# Shaping a minibinder for a Clostridium protein

Our target was the erythromycin biosynthesis protein CIII-like C-terminal domain-containing protein from Clostridium.

Target sequence: MPQPVNIKLYRDISHLYQNYGSKKIVILLISAGAITPDMYQKIILDTFLGSEFDVIVTAGGNPRFKASTNSNTGNVHFMNMVPSDKVLKMADIAIHHGGQNTTVQCIENEVPAIIFPGKHFERYFNAEKASEIGCALNPSIYNFNKEFLLKMCTKIIKDNTFKQNLKIYSAKIKSLGGAAKAADFILNY

Starting binder: RRRRDDDDDDDRRERRERFESALNFLVLFYLFFDVDHFPEEIVEKNLKELEYFGLDPAAEEIRRFAR

Predicted complex (target, then binder):
Amino acid sequence: MPQPVNIKLYRDISHLYQNYGSKKIVILLISAGAITPDMYQKIILDTFLGSEFDVIVTAGGNPRFKASTNSNTGNVHFMNMVPSDKVLKMADIAIHHGGQNTTVQCIENEVPAIIFPGKHFERYFNAEKASEIGCALNPSIYNFNKEFLLKMCTKIIKDNTFKQNLKIYSAKIKSLGGAAKAADFILNY
Amino acid sequence: RRRRDDDDDDDRRERRERFESALNFLVLFYLFFDVDHFPEEIVEKNLKELEYFGLDPAAEEIRRFAR
């Protein structure tokens, strides 16, 4: 299995966000239960194409996801292999499935999230707790549609408490020194 | 015996991601910790990952907190 040779990693991906002053959404497409990759693509385009958002959609290194073109369709950009930490540094909103790494990365980078965990128990727990601390929204997978996605994005933008909570919890992560320091804290407790 | 030996790079990437996930469990445990609310199934799965990577002391301390 070679490295993903069809994916080019650039040092700076900011050029993918093309509308000056727009809110920037990153969507981390990893399998979310009943929604197929083709359905994801259709729903995302129906929702965001022509909107005021600049959107980057990435498979996060999943070779099964069909972003074969790295297509730039107006304000929506599909990329196969972009490191999540790089895109999250520039995002105003993240949409993801509730994995442990992604959940930590969003909070650490102060990015409010809309988390669709499906029926995966661990992802659901992460989504529920991130929502409980005011850092994310935890909708049902049945709300992965145009009307609800736009409504939730608007809610996040208009509600300053998401950013306030993220600043608090990001600072907690940073005071621990990340995952390695958290391990030392627990061992010395 | 050619391409199968080169699959080691993908194995190292997956192993690194597993290791990062085990460490990020510690972060989530600290952020979400409530002794009565962290499900045993999630704790046990991630304790096994910590032990797999040689972080047995961290796994033992979490086990003590989780009862």

The structures and binding effects you will meet are plausible, but all were computed and none was measured.

## The first and second helices

We began with Asn24Gly, in the binder's first helix, where the asparagine hydrogen-bonded to target Asn101 and rested against Val104. Computed against the starting design, the swap was positive for binding, and it stayed. Glycine only grazed target Gln100 and Val104, but binder Glu20, Phe32 and Asp36 gained contacts. Perhaps removing the side chain let the helix settle more comfortably.

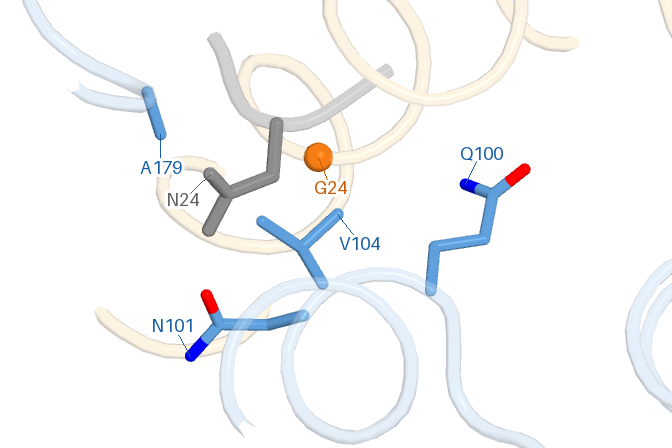
Asn24Gly near target Gln100, Asn101 and Val104, with the old side chain gray, the new residue orange and the target's residues blue. Each close-up shows one of several predicted models, with close polar atoms joined by dashes; the text goes by what most predictions agree on, which may be fewer bonds.

Round two brought Ile42Thr to the second helix, where isoleucine lay against target Phe121, Glu122 and Phe125. As far as predicted binding went, this was severely detrimental, and isoleucine remained. Threonine touched only Glu122, presumably being too small and polar to cover the aromatic rings.

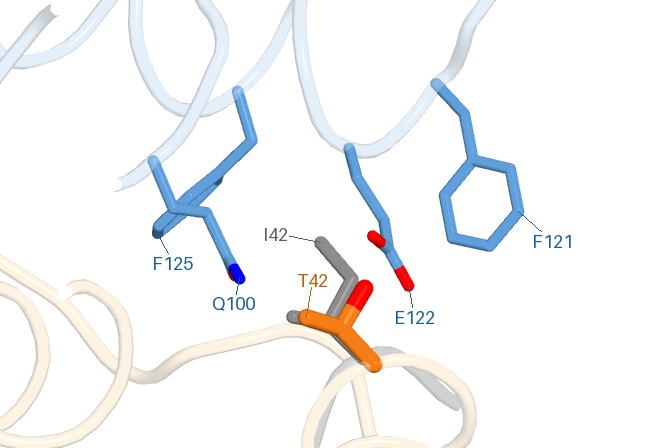
Ile42Thr beside target Phe121, Glu122 and Phe125.

## Along the first helix and the following loop

Next came Arg13Phe, at an arginine that skimmed the target loop of Gly61, Asn62 and Pro63. This variant was expected to bind more tightly than the best design so far, and it took over. The phenylalanine settled onto that loop, whose backbone and proline probably suited a flat ring better than a flexible, charged chain.

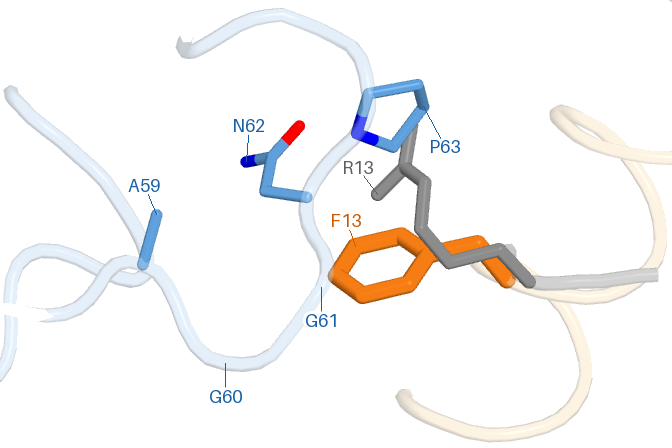
Arg13Phe at the target loop from Ala59 to Pro63.

Round four tried Phe19Leu, where the ring leaned on target Leu187. By the model's account, it likely had no effect on binding, and it was not kept. Leucine found no lasting partner, suggesting that the contact had been dispensable.

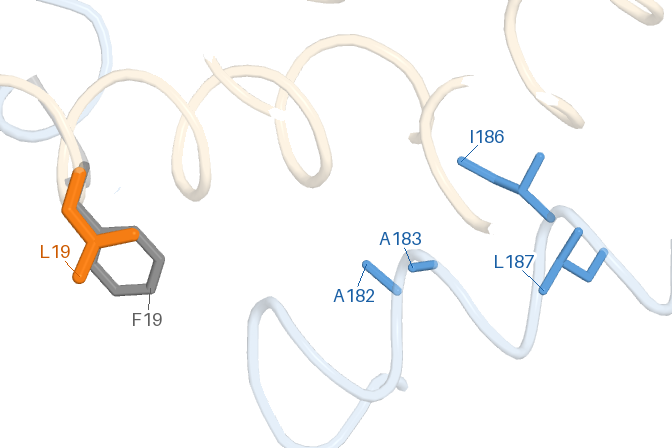
Phe19Leu near target Ile186 and Leu187.

In round five, Asp10Glu lengthened a side chain that just reached target Pro63. Computed against the best design so far, it was flat for binding and was set aside. Glutamate met both Pro63 and Arg64 of the target, so added contact need not mean added benefit.

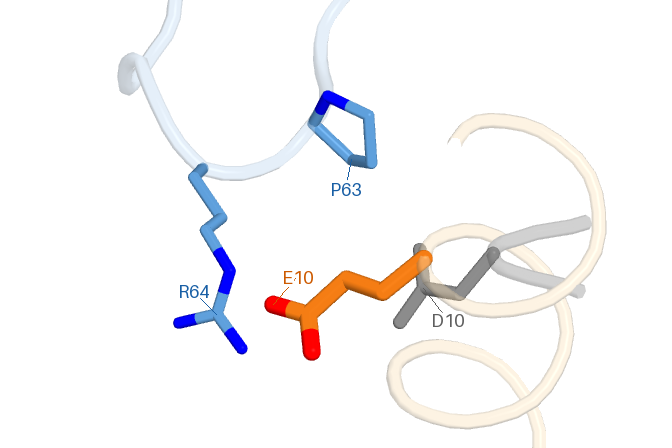
Asp10Glu beside target Pro63 and Arg64.

Round six combined Asp10Glu+Ser21Asp+Phe32Trp+Phe38Val. On the target, Pro63 had been brushed by the aspartate, Gln100 hydrogen-bonded by the serine, Lys129 touched by binder Phe32, and Phe125 by the binder loop's Phe38. For predicted binding, the set was beneficial, and all four swaps went forward.

Binder Glu10 rested on target Pro63, Asp21 hydrogen-bonded to the backbone of target Gln100 and Asn101, and Val38 still met target Phe125. Trp32 spread across target Phe125, Asn126, Lys129, Ala130 and Ile133, hydrogen-bonding to Asn126. Its larger ring, with a nitrogen that can donate a bond, offered a tempting explanation, but this round could not separate the swaps.

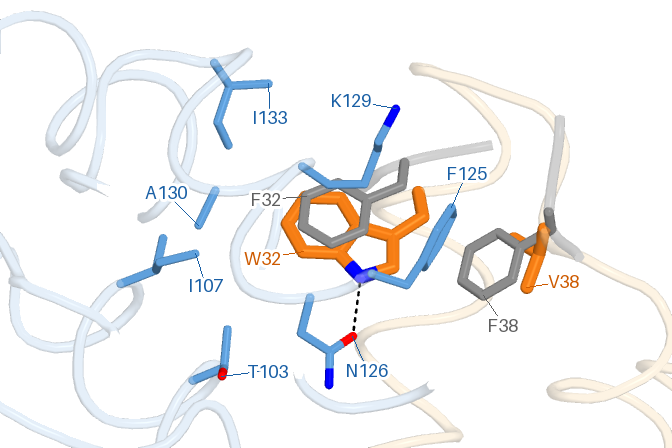
Phe32Trp+Phe38Val among target Phe125, Asn126, Lys129, Ala130 and Ile133.

## The binder's tip and the central contacts

Round seven made Arg1Phe, at a residue with no regular target partner. The variant was expected to bind about as well as the best design so far, and it was passed over. Phenylalanine also made no lasting contact, probably lying too far away.

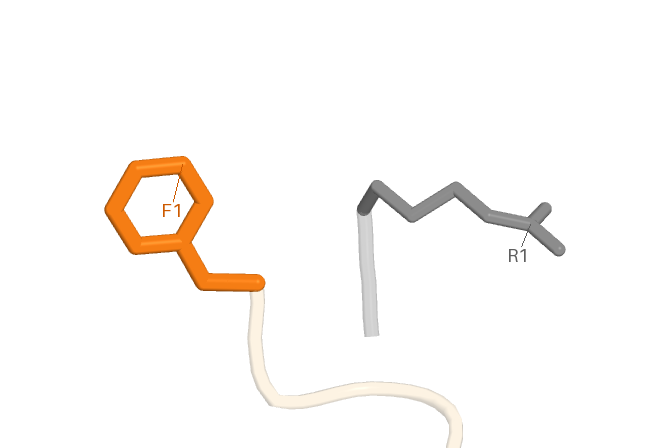
Arg1Phe, with the old binder laid onto the new pose and no target residue near enough to draw.

Then came Glu20Ile+Phe25Met, at binder residues lying against target Asn101 and Gln100, respectively. According to the model, the pair likely diminished binding greatly, and it was dropped. Both replacements kept those partners, but binder Asp21 lost its backbone hydrogen bond to target Gln100, and the third helix lost contacts with target Phe185 and Tyr189. The binder may have shifted, though we could not blame either swap alone.

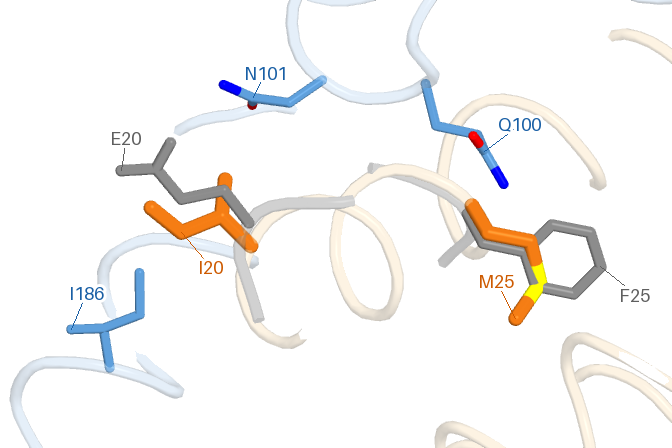
Glu20Ile+Phe25Met with target Gln100, Asn101 and Ile186.

Round nine, Asp21Asn, removed the charge from the residue bonded to the backbone of target Gln100 and Asn101. The computed comparison with the best design so far was flat for binding, so aspartate stayed. Asparagine made the same hydrogen bonds, suggesting that the charge was unnecessary.

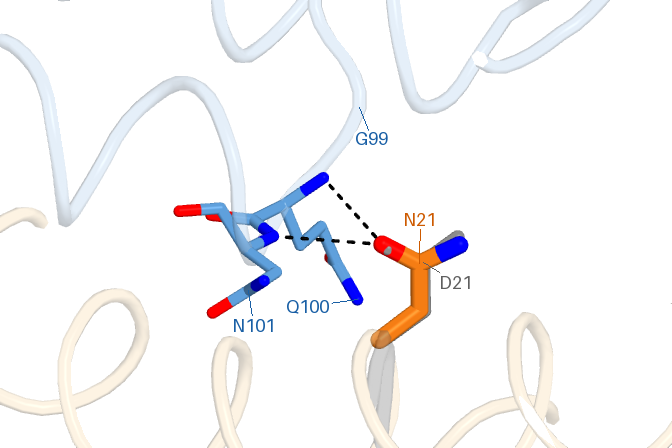
Asp21Asn beside target Gly99, Gln100 and Asn101.

Round ten joined Asp21Gln+Val27Phe+Asn46Leu+Leu55Tyr. Binder Asp21 held the bonds we just saw, while Val27 nestled against target Val104, Ile173 and Gly178. Binder Asn46 hydrogen-bonded to target Gln100 and Glu122, and the loop's Leu55 touched target Phe185 and Ile186. As for modelled binding, the combination was heavily detrimental, and it was discarded. The variant could not be placed reliably on the target, leaving no contacts to read. Crowding at position 27 or lost hydrogen bonds at 46 were only guesses.

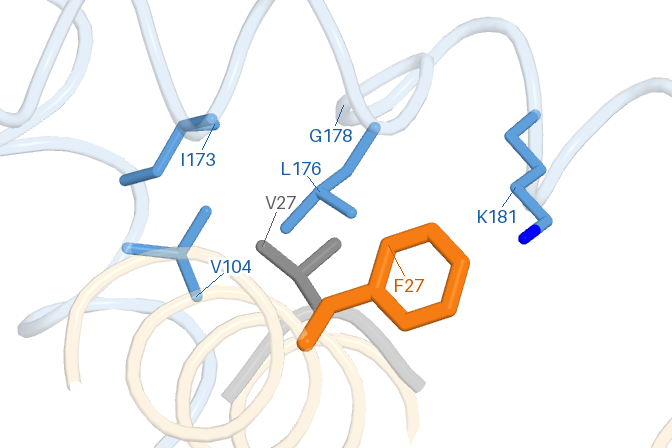
Val27Phe, with the variant laid onto the earlier design's pose, near target Val104, Ile173 and Gly178.

## Around the flanks of the site

Next was Arg16His+Glu41Trp, where the arginine grazed target Gly60 and the glutamate lay on target Phe121. The prediction had it binding about as well as the best design so far, and neither swap stayed. Histidine reached target Met1 and tryptophan covered Phe121, but binder Pro39 and Ile42 lost that ring. Gains and losses may have cancelled.

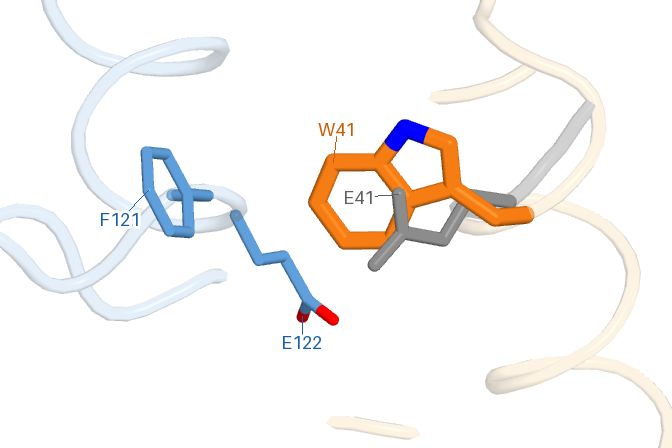
Glu41Trp beside target Phe121 and Glu122.

Round twelve tried Glu20Thr, again at the neighbor of target Asn101. From what the model said, it likely left binding unchanged, and glutamate remained. Threonine still touched Asn101, although binder Asp21 lost its bond to that residue's backbone. Position 20 apparently did not need a charge, but that did not settle which swap had hurt in round eight.

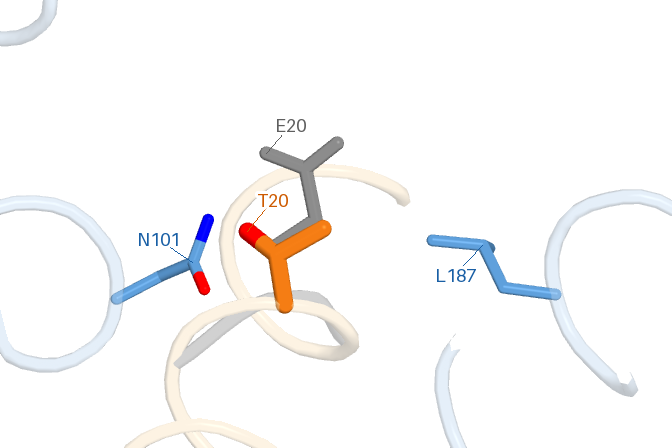
Glu20Thr with target Asn101 and Leu187.

In the third helix, Glu61Asp shortened a residue in glancing contact with target Lys181 and Phe185. Computed against the best design so far, it came out flat for binding and was left behind. Aspartate held no stable contact, but there had probably been little to lose.

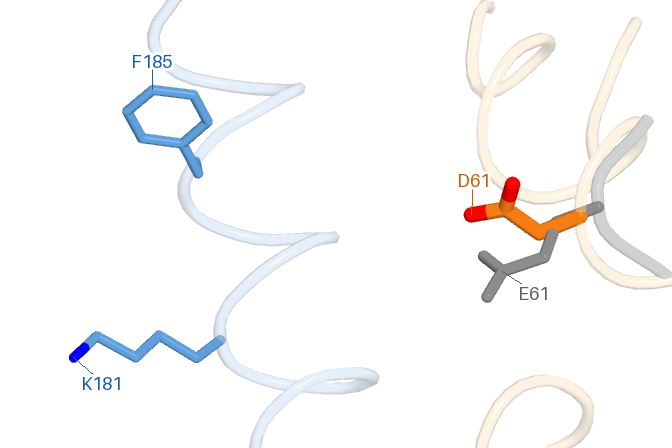
Glu61Asp near target Lys181 and Phe185.

Round fourteen paired Arg1Phe+Phe33Ser, at the binder's tip and in its first helix, where neither residue consistently touched the target. Where predicted binding was concerned, the pair was beneficial, and both were carried forward. Neither new residue engaged the target, so the contacts did not explain the gain. Since Arg1Phe alone had been neutral, the likely source was Phe33Ser or the combination.

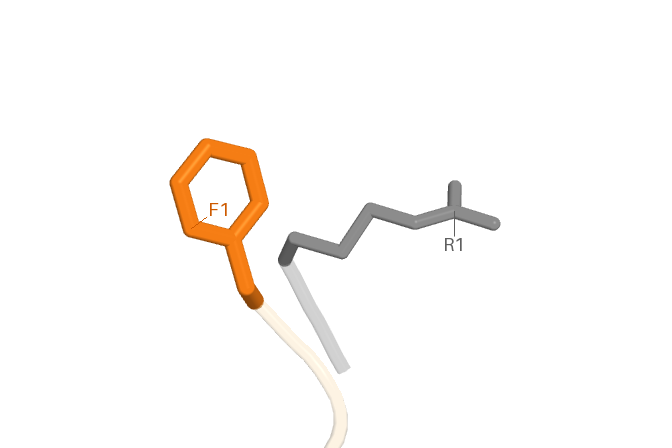
Arg1Phe, with no target residue close enough to show.

## The first helix's target-facing side

Asp21Ser then restored the original residue at the position bonded to target Gln100 and Asn101. This variant was expected to bind about as tightly as the best design so far, so aspartate was retained. Serine bonded to Gln100 but gave up the bonds to the target's backbone, which therefore seemed to have added little.

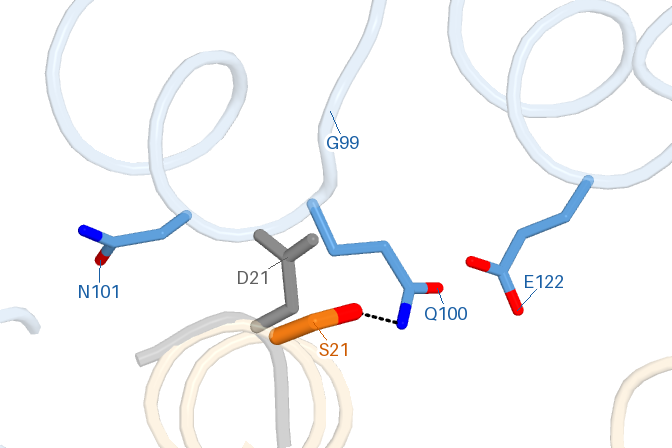
Asp21Ser near target Gly99, Gln100, Asn101 and Glu122.

Round sixteen made Leu28Asn, where leucine sat against target Gln100, Thr103 and Val104. In the model's view, it likely diminished binding, and leucine stayed. Asparagine hydrogen-bonded to Gln100, but binder Asp21 and Asn46 each lost a bond to that residue. It probably sacrificed nonpolar packing while competing for a partner already in use.

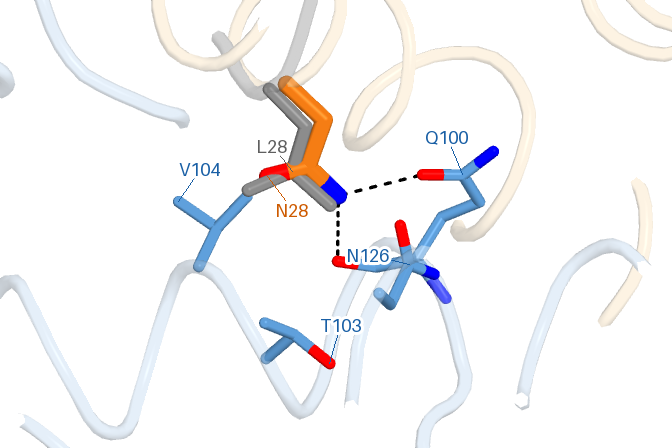
Leu28Asn among target Gln100, Thr103, Val104 and Asn126.

Round seventeen tried Tyr30Gln, where the ring rested on target Leu176. The computed outcome was flat for binding relative to the best design so far, and tyrosine remained. Glutamine also lay against Leu176, suggesting that an aromatic ring was optional.

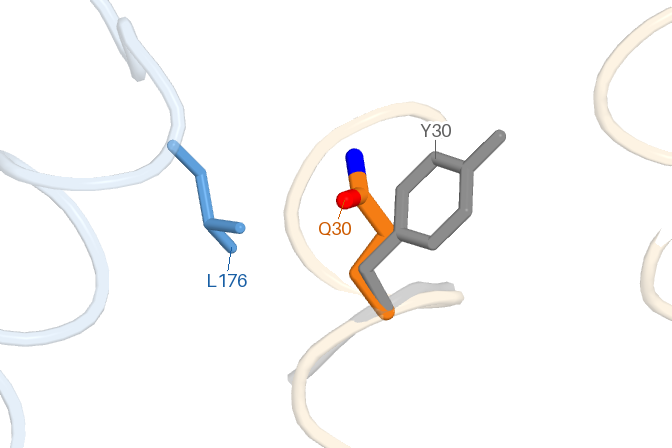
Tyr30Gln beside target Leu176.

## The interface as a whole

The overall best came from round fourteen and carried Arg1Phe+Asp10Glu+Arg13Phe+Ser21Asp+Asn24Gly+Phe32Trp+Phe33Ser+Phe38Val. It was predicted to bind far better than the start, with a confidently modelled interface.

Final binder: FRRRDDDDDEDRFERRERFEDALGFLVLFYLWSDVDHVPEEIVEKNLKELEYFGLDPAAEEIRRFAR

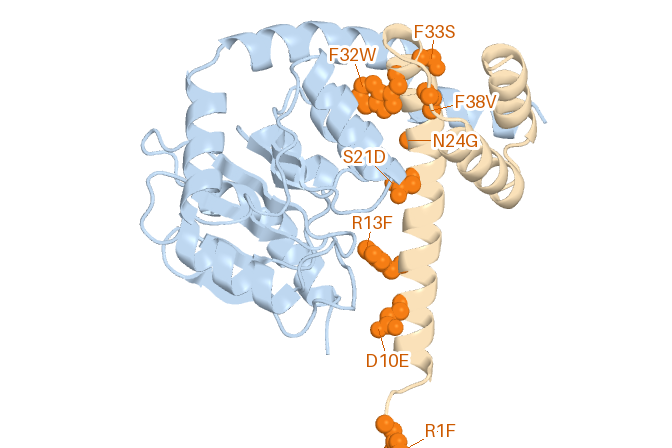
The whole final complex, with the target pale blue, the binder pale orange and side chains that differ from the start as orange spheres.

So what did this target want? The predictions favored nonpolar side chains at binder positions 42 and 28: isoleucine against target Phe121 and Phe125, and leucine against target Thr103 and Val104. They also favored glycine at 24 and phenylalanine at 13, on the target's Gly61 to Pro63 loop. Tryptophan at 32, valine at 38 and serine at 33 were favored only within combinations. Position 21 accepted serine, aspartate or asparagine, all small hydrogen-bonding partners for target Gln100, while lone swaps at 1, 10, 19, 20, 30 and 61 mattered little.

The predictions argued against small polar replacements at 28 and 42, even when they brought new hydrogen bonds. They also counselled care with binder Phe25, Val27, Asn46 and Leu55, each changed only within a combination that sharply lowered predicted binding.